Student: The target is the lipid asymmetry maintenance protein MlaB: MSASLRWARQGETLNLEGVLEEQTLRPLWDARAEVSRDLRYIALQGLERVDTAGLALLVHLVALASSSGQSVTISGVSPSLQTLARLYNLPSGAFPTDGL

The starting nanobody, numbered sequentially along its chain, is: QVQLQESGGGLVQPGGSLRLSCAASGFPLEFSVMSWVRQAPGEGREWVSSIMALVGITYYADSVKGRFTIARDNVKNTLYLLMDSLKSDDTAVYYCAKTALPGGADGGYAYWGQGTQVTVSS

Here is the predicted structure of the unmutated complex.
């Protein structure tokens, strides 16, 4: 059974939908420089599942945008993703949620 | 097919240093959380260290913090454990593992190597 990841930029927002896992993330990884350009918001409301590799990719996108001087906010974080991020005790700013 | 091969173990004196390597094949190490786990004779497995390989975020058990350094080379698909200030308590077989979480909290070490013996003589 195959799963898929879909995304779209709308202005300064990146919207992710579907499954963000080790087996689905490669196309987004390949597009990371383009996707992170002028990025200010990552909206995760459409994500169904995310694993550790997906979390690592999100952290990387934030780091790429931050190295270009952008401040990024992540929204729509599911309870399971929030739990995963807390288990990794990520450094401040690595997974910047807006407090939702 | 996923394979993990550890190497670099040996006999050292207390206070000595060793570098362990783990060659990974069959999956891209860079998208994985990789761990070192050790097992002393007659003991259960003890988590040592983990790395979120894509971004380089590292985690250590309290017993090794400040003495051991986990590292990786994503191009060579290889995991490392640099061990300094070795003590007799560090004597164990060291395994590398592909895992979902640092510390093995979910018990989910999906793949294991054969292990490499580290012996710290007293």
């Amino acid at each position: 059974m195959s799963a898929s990841l879909r995304w779209a930029r709308q202005g300064e927002t990146l919207n992710l939908e579907g499954v963000l896992e080790e087996q689905t993330l490669r196309p987004l990884w390949d597009a990371r420089a383009e996707v992170s350009r002028d990025l200010r918001y990552i909206a995760l409301q459409g994500l169904e599942r995310v694993d550790t590799a997906g979390l690592a990719l999100l952290v990387h996108l934030v780091a790429l945008a931050s190295s270009s001087g952008q401040s990024v906010t992540i929204s729509g974080v599911s309870p399971s993703l929030q739990t995963l991020a807390r288990l990794y005790n990520l450094p401040s700013g690595a997974f910047p949620t807006d407090g939702l | 097919q996923v394979q993990l091969q550890e190497s670099g173990g040996g006999l050292v004196q207390p206070g000595g240093s060793l570098r362990l390597s783990c060659a990974a094949s069959g999956f891209p190490l860079e998208f994985s959380v990789m761990s070192w786990v050790r097992q002393a004779p007659g003991e259960g497995r003890e988590w040592v260290s983990s790395i979120m390989a894509l971004v380089g975020i590292t985690y250590y058990a309290d017993s090794v913090k400040g003495r051991f350094t986990i590292a990786r080379d994503n191009v060579k698909n290889t995991l490392y454990l640099l061990m300094d200030s070795l003590k007799s308590d560090d004597t164990a077989v060291y395994y590398c593992a592909k895992t979902a979480l640092p510390g093995g909290a979910d018990g989910g070490y999906a793949y294991w190597g054969q292990g490499t013996q580290v012996t710290v003589s007293s």

Tutor: All the structures and shifts in binding here are computed, not measured.

Student: What happens with S32D and L101F in the binder?

Tutor: S32 in CDR1 grazes target E22, while L101 in CDR3 rests against target L87 and Y88. Predicted binding is much weaker than for the starting design, and no reliable pose emerges. Aspartate may repel the target's glutamate, but the two changes cannot be separated.

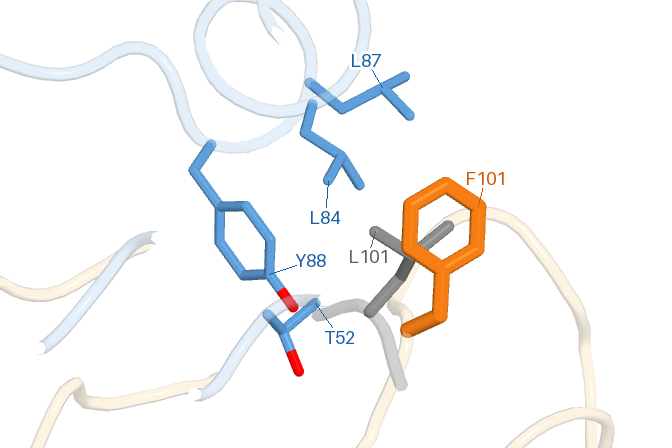
Binder L101F beside target L84, L87 and Y88, with the old side chain gray, the new one orange and target residues blue. Only one of the repeated predictions is pictured each time, with dashes for its possible hydrogen bonds; the discussion ignores those that don't recur across predictions.

Student: What about S32N with I57M?

Tutor: S32 lightly touches target E22, and I57 in CDR2 lies against target P91. The pair is a predicted loss, with no dependable placement of the binder. Asparagine is neutral, so charge alone cannot explain both mutants at 32. Extra bulk there may matter, as may the flexible methionine.

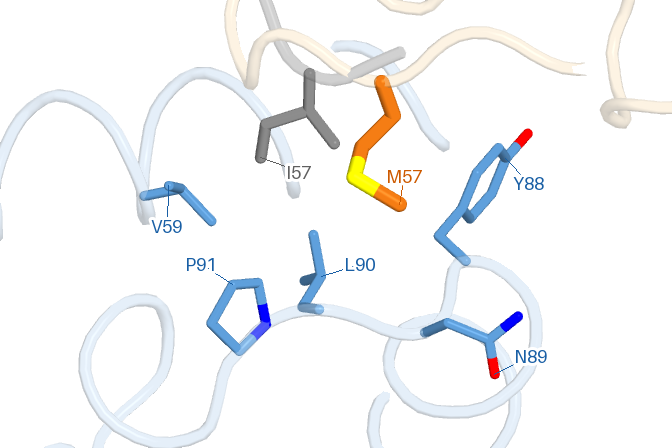
Binder I57M near target V59, L90 and P91.

Student: And F31R with Y59P?

Tutor: Binder F31 sits against target L25 and W29. Binder Y59 contacts target Y88 and hydrogen-bonds to its backbone. This mutant is predicted to be very damaging, and its pose is uncertain. Arginine probably suits the hydrophobic patch poorly, and proline has neither tyrosine's reach nor its hydroxyl.

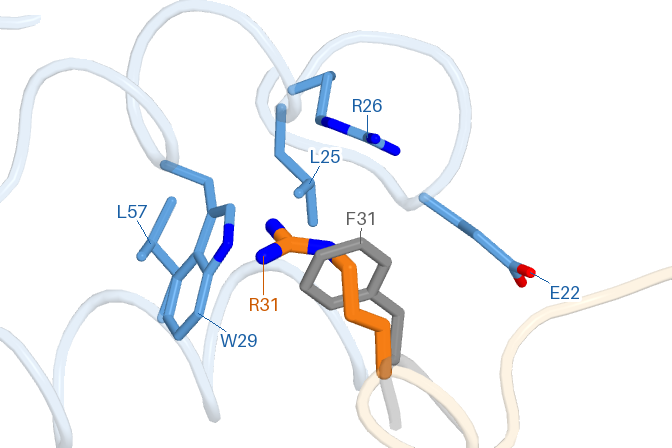
Binder F31R, overlaid on the earlier pose, near target L25, R26 and W29.

Student: How do K98P and P102I fare?

Tutor: In CDR3, K98 forms a salt bridge with target E22, and P102 leans on target Y88. The predicted loss is large. No trustworthy complex results, but proline cannot keep that charge pair, and adding one proline while removing another may reshape the loop.

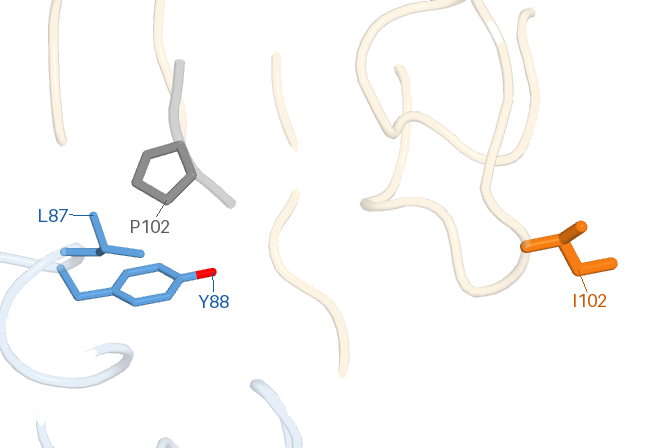
Binder P102I, overlaid on the earlier pose, beside target L87 and Y88.

Student: What do S32Y and V33P do?

Tutor: S32 brushes target E22, and V33 nestles against target T52 and Y88. Predicted binding is weaker, with no clear pose. Tyrosine may be too bulky, or proline, which lacks a backbone NH, may disturb the end of CDR1.

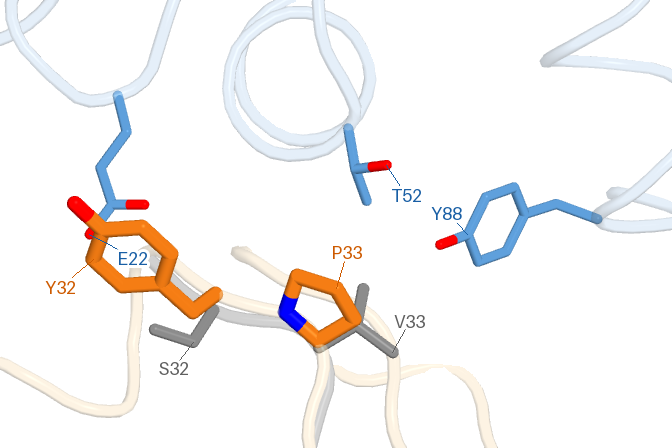
Binder V33P and S32Y, overlaid on the earlier pose, with target E22, T52 and Y88.

Student: Suppose F31Y accompanies P102I?

Tutor: F31 meets target L25 and W29, and P102 meets target Y88. Together the changes are predicted to be highly damaging, and the new contacts are unclear. P102I has now appeared in two heavy losses, though burying tyrosine's hydroxyl could also be costly.

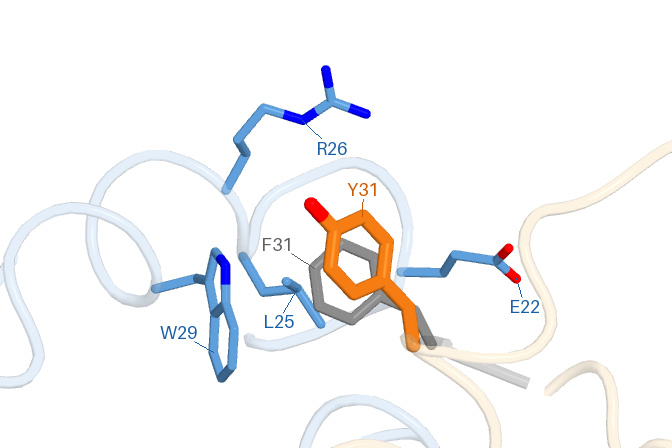
Binder F31Y near target E22, L25, R26 and W29.

Student: And F31Y with Y59L?

Tutor: This alters the ring against target L25 and W29, and the tyrosine that hydrogen-bonds to target Y88. Predicted binding is far weaker, without a credible pose. Leucine's side chain cannot make that bond, which offers a second explanation besides the hydroxyl at binder position 31.

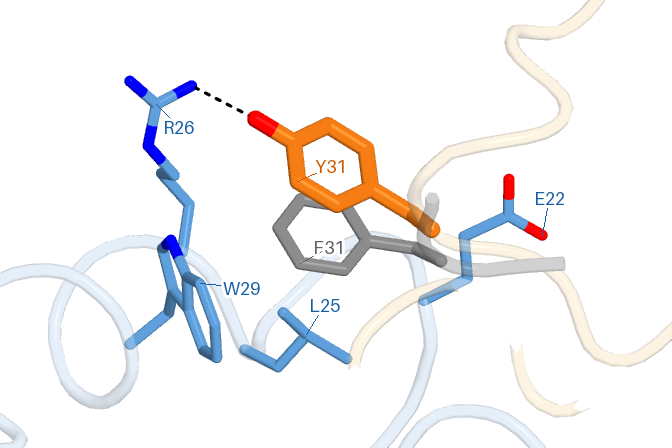
Binder F31Y with target L25, R26 and W29.

Student: What comes of V55F and K98R?

Tutor: V55 in CDR2 fits against target V59 and H60, and K98 pairs with target E22. There is a large predicted loss, and the binder's placement is unresolved. Phenylalanine may crowd a site suited to valine, while arginine keeps the charge but presents it in a different shape.

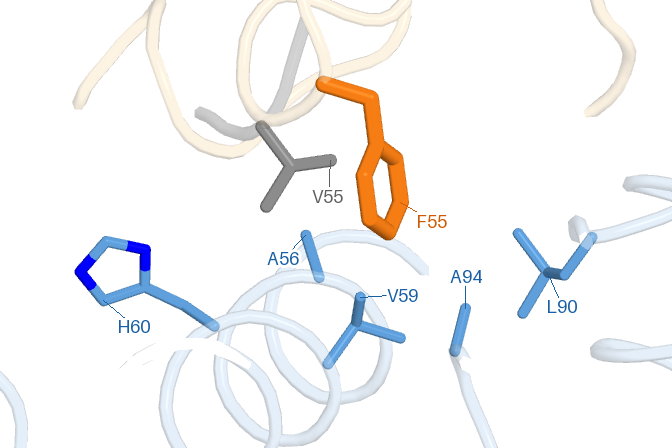
Binder V55F near target A56, V59 and H60.

Student: How about E30Y with L54I?

Tutor: E30 only skims target W29, whereas L54 presses against target W29 and A56. Predicted binding is much weaker, and the pose is unreliable. Isoleucine branches closer to the backbone than leucine and may fit less well, or the new tyrosine may get in the way.

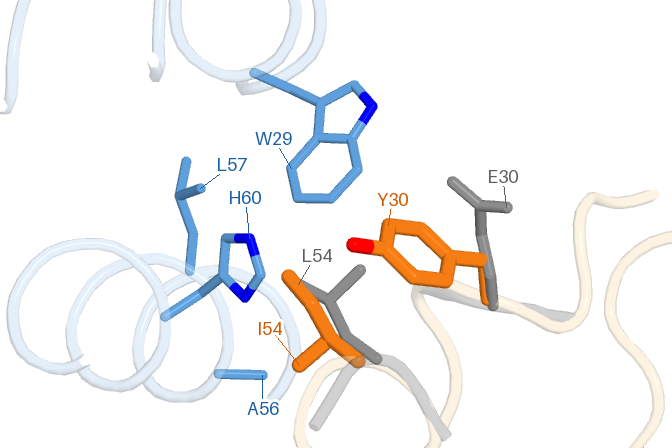
Binder L54I and E30Y, overlaid on the earlier pose, with target W29, A56, L57 and H60.

Student: What about V33F and L101P?

Tutor: V33 contacts target T52 and Y88, and L101 contacts target L87 and Y88. The pair is predicted to be tolerated, with binding about level, so the start remains the best design so far. F33 keeps the same partners, and P101 adds target L84. These positions seem to accept other nonpolar shapes, although a gain at one could mask a loss at the other.

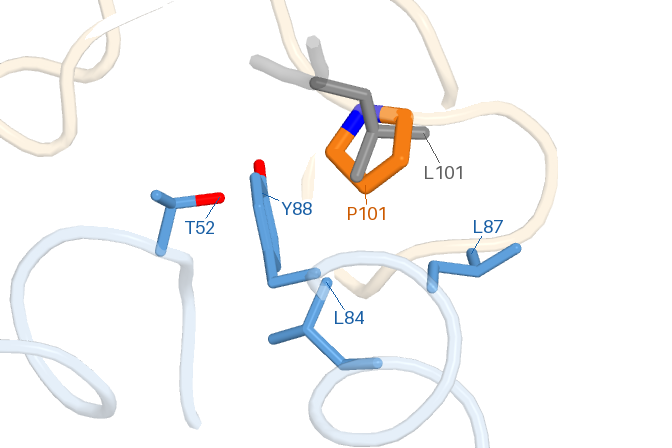
Binder L101P beside target L84, L87 and Y88.

Student: And A100G with L101F?

Tutor: The backbone of A100 hydrogen-bonds to target Y88, and L101 lies against target L87 and Y88. This is a large predicted gain, and both changes carry forward into the best design so far. G100 keeps the hydrogen bond and F101 has the same partners, so the contacts alone don't explain it. The ring may cover this hydrophobic stretch of helix more fully, with glycine giving it room. The earlier loss with L101F could then reflect S32D or the absence of that glycine.

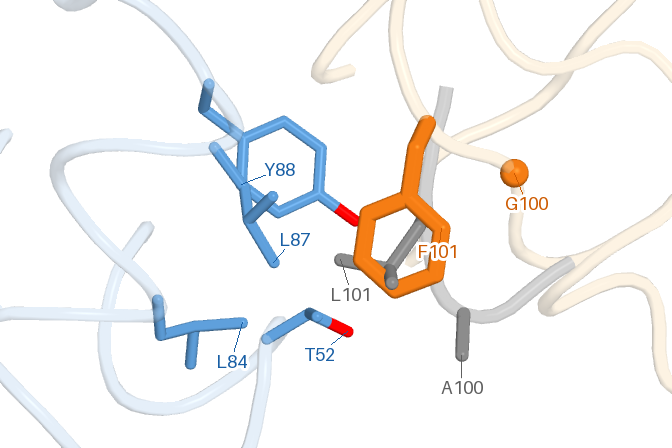
Binder L101F and A100G with target T52, L84, L87 and Y88.

Student: From that design, what do I57F and P102M do?

Tutor: I57 rests on target P91, and P102 on target Y88. Predicted binding is far weaker, with no convincing pose. Methionine may relax a loop shape that proline holds, or phenylalanine may be too large at binder position 57.

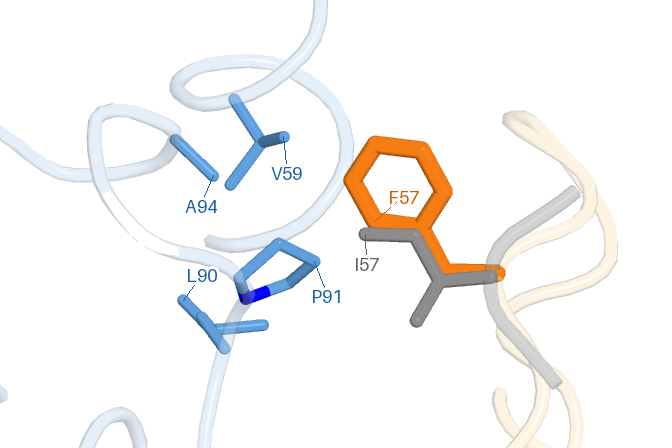
Binder I57F near target V59, L90, P91 and A94.

Student: What happens with P28T and G104R?

Tutor: P28 in CDR1 grazes target E22, and G104 in CDR3 has no consistent contact with the target. Predicted binding is much stronger, making this the best design so far, with both changes kept. T28 lightly touches target E22 and R26, and R104 just reaches target L87. Such faint contacts hardly account for the gain. Replacing proline frees a backbone and replacing glycine restrains one, so either loop may settle into a better shape.

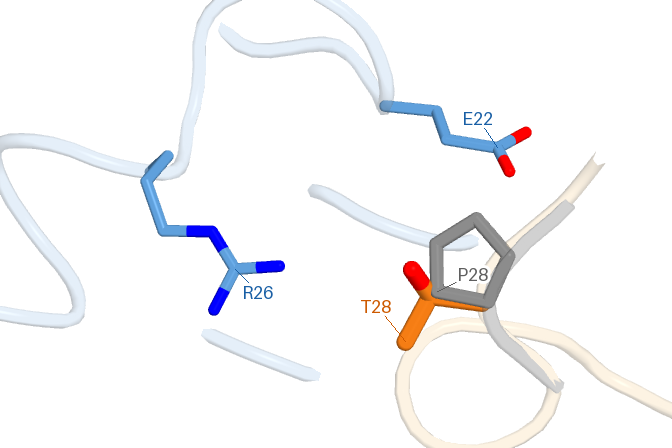
Binder P28T beside target E22 and R26.

Student: How do F101L and P102F compare with that?

Tutor: F101 now lies against target L84, L87 and Y88, with P102 also on target Y88. The changes are predicted to be very damaging. L101 only brushes target L87 and Y88, and although F102 still contacts target Y88, binder G100 loses its backbone hydrogen bond. This suggests that the loop shifts, through the smaller side chain, the missing proline or both.

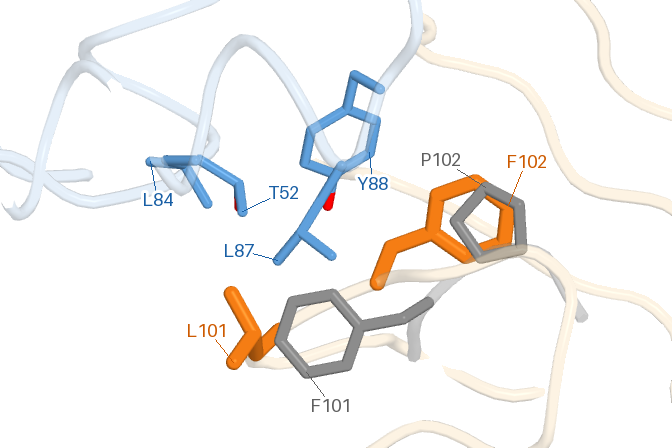
Binder F101L and P102F near target L84, L87 and Y88, with the old binder overlaid on the new pose.

Student: And T28P with Y109F?

Tutor: T28 skims target E22 and R26, while Y109 in CDR3 makes no lasting target contact. The result is a predicted loss. P28 keeps both light contacts and F109 gains none, but binder L54 loses its contact with target L57. Either change may be acting indirectly on how the binder sits.

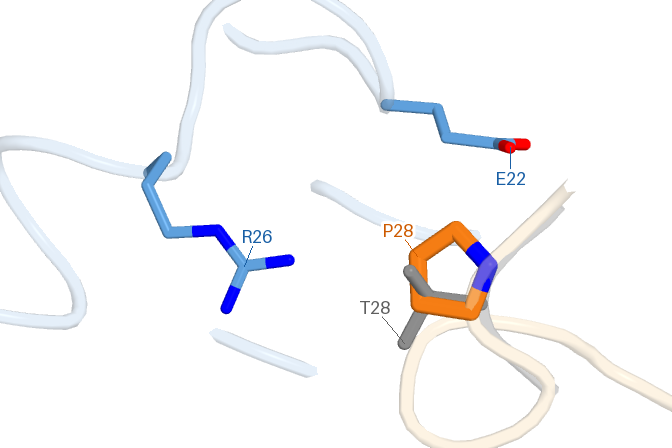
Binder T28P beside target E22 and R26.

Student: What about V55L and R104L?

Tutor: V55 sits against target V59 and H60, and R104 grazes target L87. Predicted binding is much weaker. L55 adds target A56 to those partners, but neighbouring binder L54 loses target L57 and H60, and L104 has no stable contact. The longer side chain at 55 may displace its neighbour, though removing the arginine could also contribute.

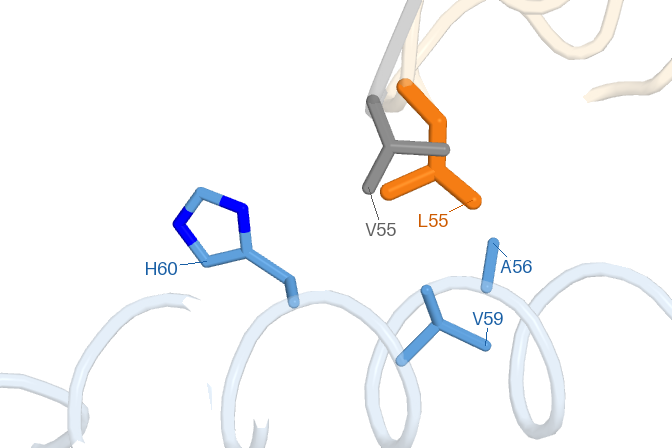
Binder V55L with target A56, V59 and H60.

Student: What follows from F31Y and V55S?

Tutor: In the best design so far, F31 contacts target L25, R26 and W29, and V55 contacts target V59 and H60. The predicted loss is large, and the pose is uncertain. Both changes put hydroxyls where nonpolar groups sat, and these may shed water without finding hydrogen-bond partners.

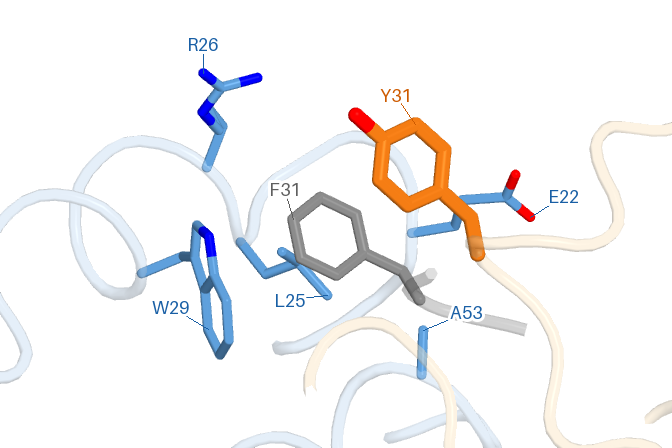
Binder F31Y near target L25, R26, W29 and A53.

Student: And F31D with F101P?

Tutor: F31 covers target L25, R26 and W29, while F101 covers target L84, L87 and Y88. Replacing both is predicted to be severely damaging, leaving no reliable pose. Aspartate probably suits the largely hydrophobic patch poorly. Proline at 101 was tolerated earlier, but it replaced leucine there, in a different binder background.

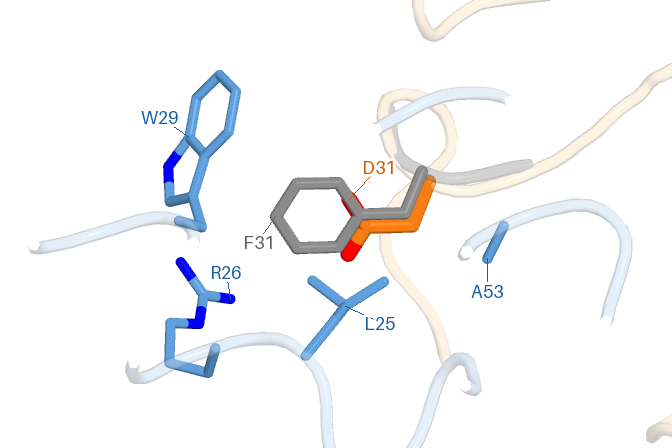
Binder F31D, overlaid on the earlier pose, with target L25, R26, W29 and A53.

Student: How do F31Y and K98N fare?

Tutor: F31 rests on target L25, R26 and W29, and K98 makes the salt bridge to target E22. Predicted binding is far weaker, and the new contacts cannot be trusted. Neutral asparagine cannot form a salt bridge. Every mutant containing F31Y shows a large predicted loss, which casts suspicion on the hydroxyl, although that change never appears alone.

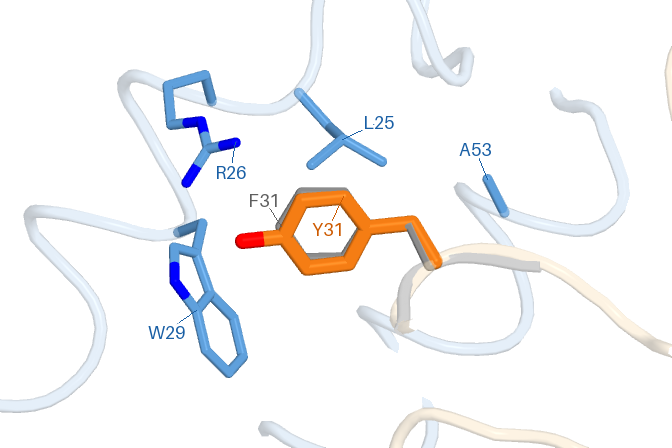
Binder F31Y, overlaid on the earlier pose, near target L25, R26, W29 and A53.

Student: Which design is best overall?

Tutor: It carries P28T, A100G, L101F and G104R. Its predicted binding is much stronger than the start's, and its interface is modelled with confidence. Its sequence is: QVQLQESGGGLVQPGGSLRLSCAASGFTLEFSVMSWVRQAPGEGREWVSSIMALVGITYYADSVKGRFTIARDNVKNTLYLLMDSLKSDDTAVYYCAKTGFPGRADGGYAYWGQGTQVTVSS

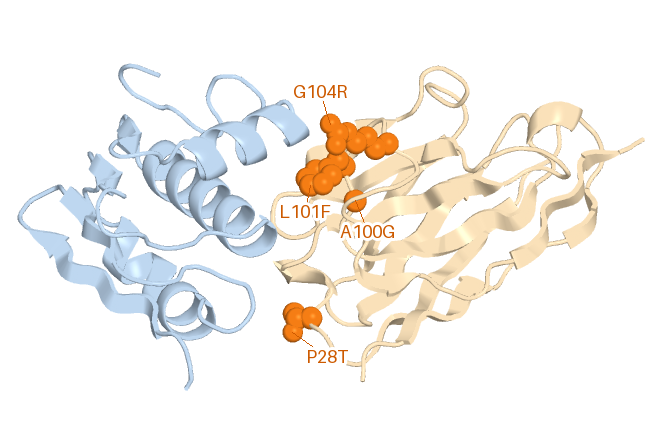
The whole final complex, with the target pale blue, the binder pale orange and side chains that differ from the start as orange spheres.

Student: So what does this target want from a binder?

Tutor: The predictions favor close-fitting hydrophobic side chains, supported by a few polar links. Target Y88 is the hub: binder V33, M52, Y59, F101 and P102 surround it, while binder Y59 and the backbone of G100 hydrogen-bond to it. Glycine at 100 and phenylalanine at 101 are favored as a pair, with the ring also reaching target L84 and L87.

Elsewhere, the models favor phenylalanine at binder position 31 against target L25, R26 and W29, leucine at 54 against target W29, A56, L57 and H60, and compact valine at 55 against target V59 and H60. Binder K98 supplies the positive partner for target E22. At the rim, binder T28 and R104 are favored together, for reasons the contacts leave unclear.

The predictions argue against polar or charged groups at binder position 31, larger residues at 32, 55 or 57, and replacing Y59, K98 or P102. Because the changes all come in pairs, each of these single-position warnings is an inference.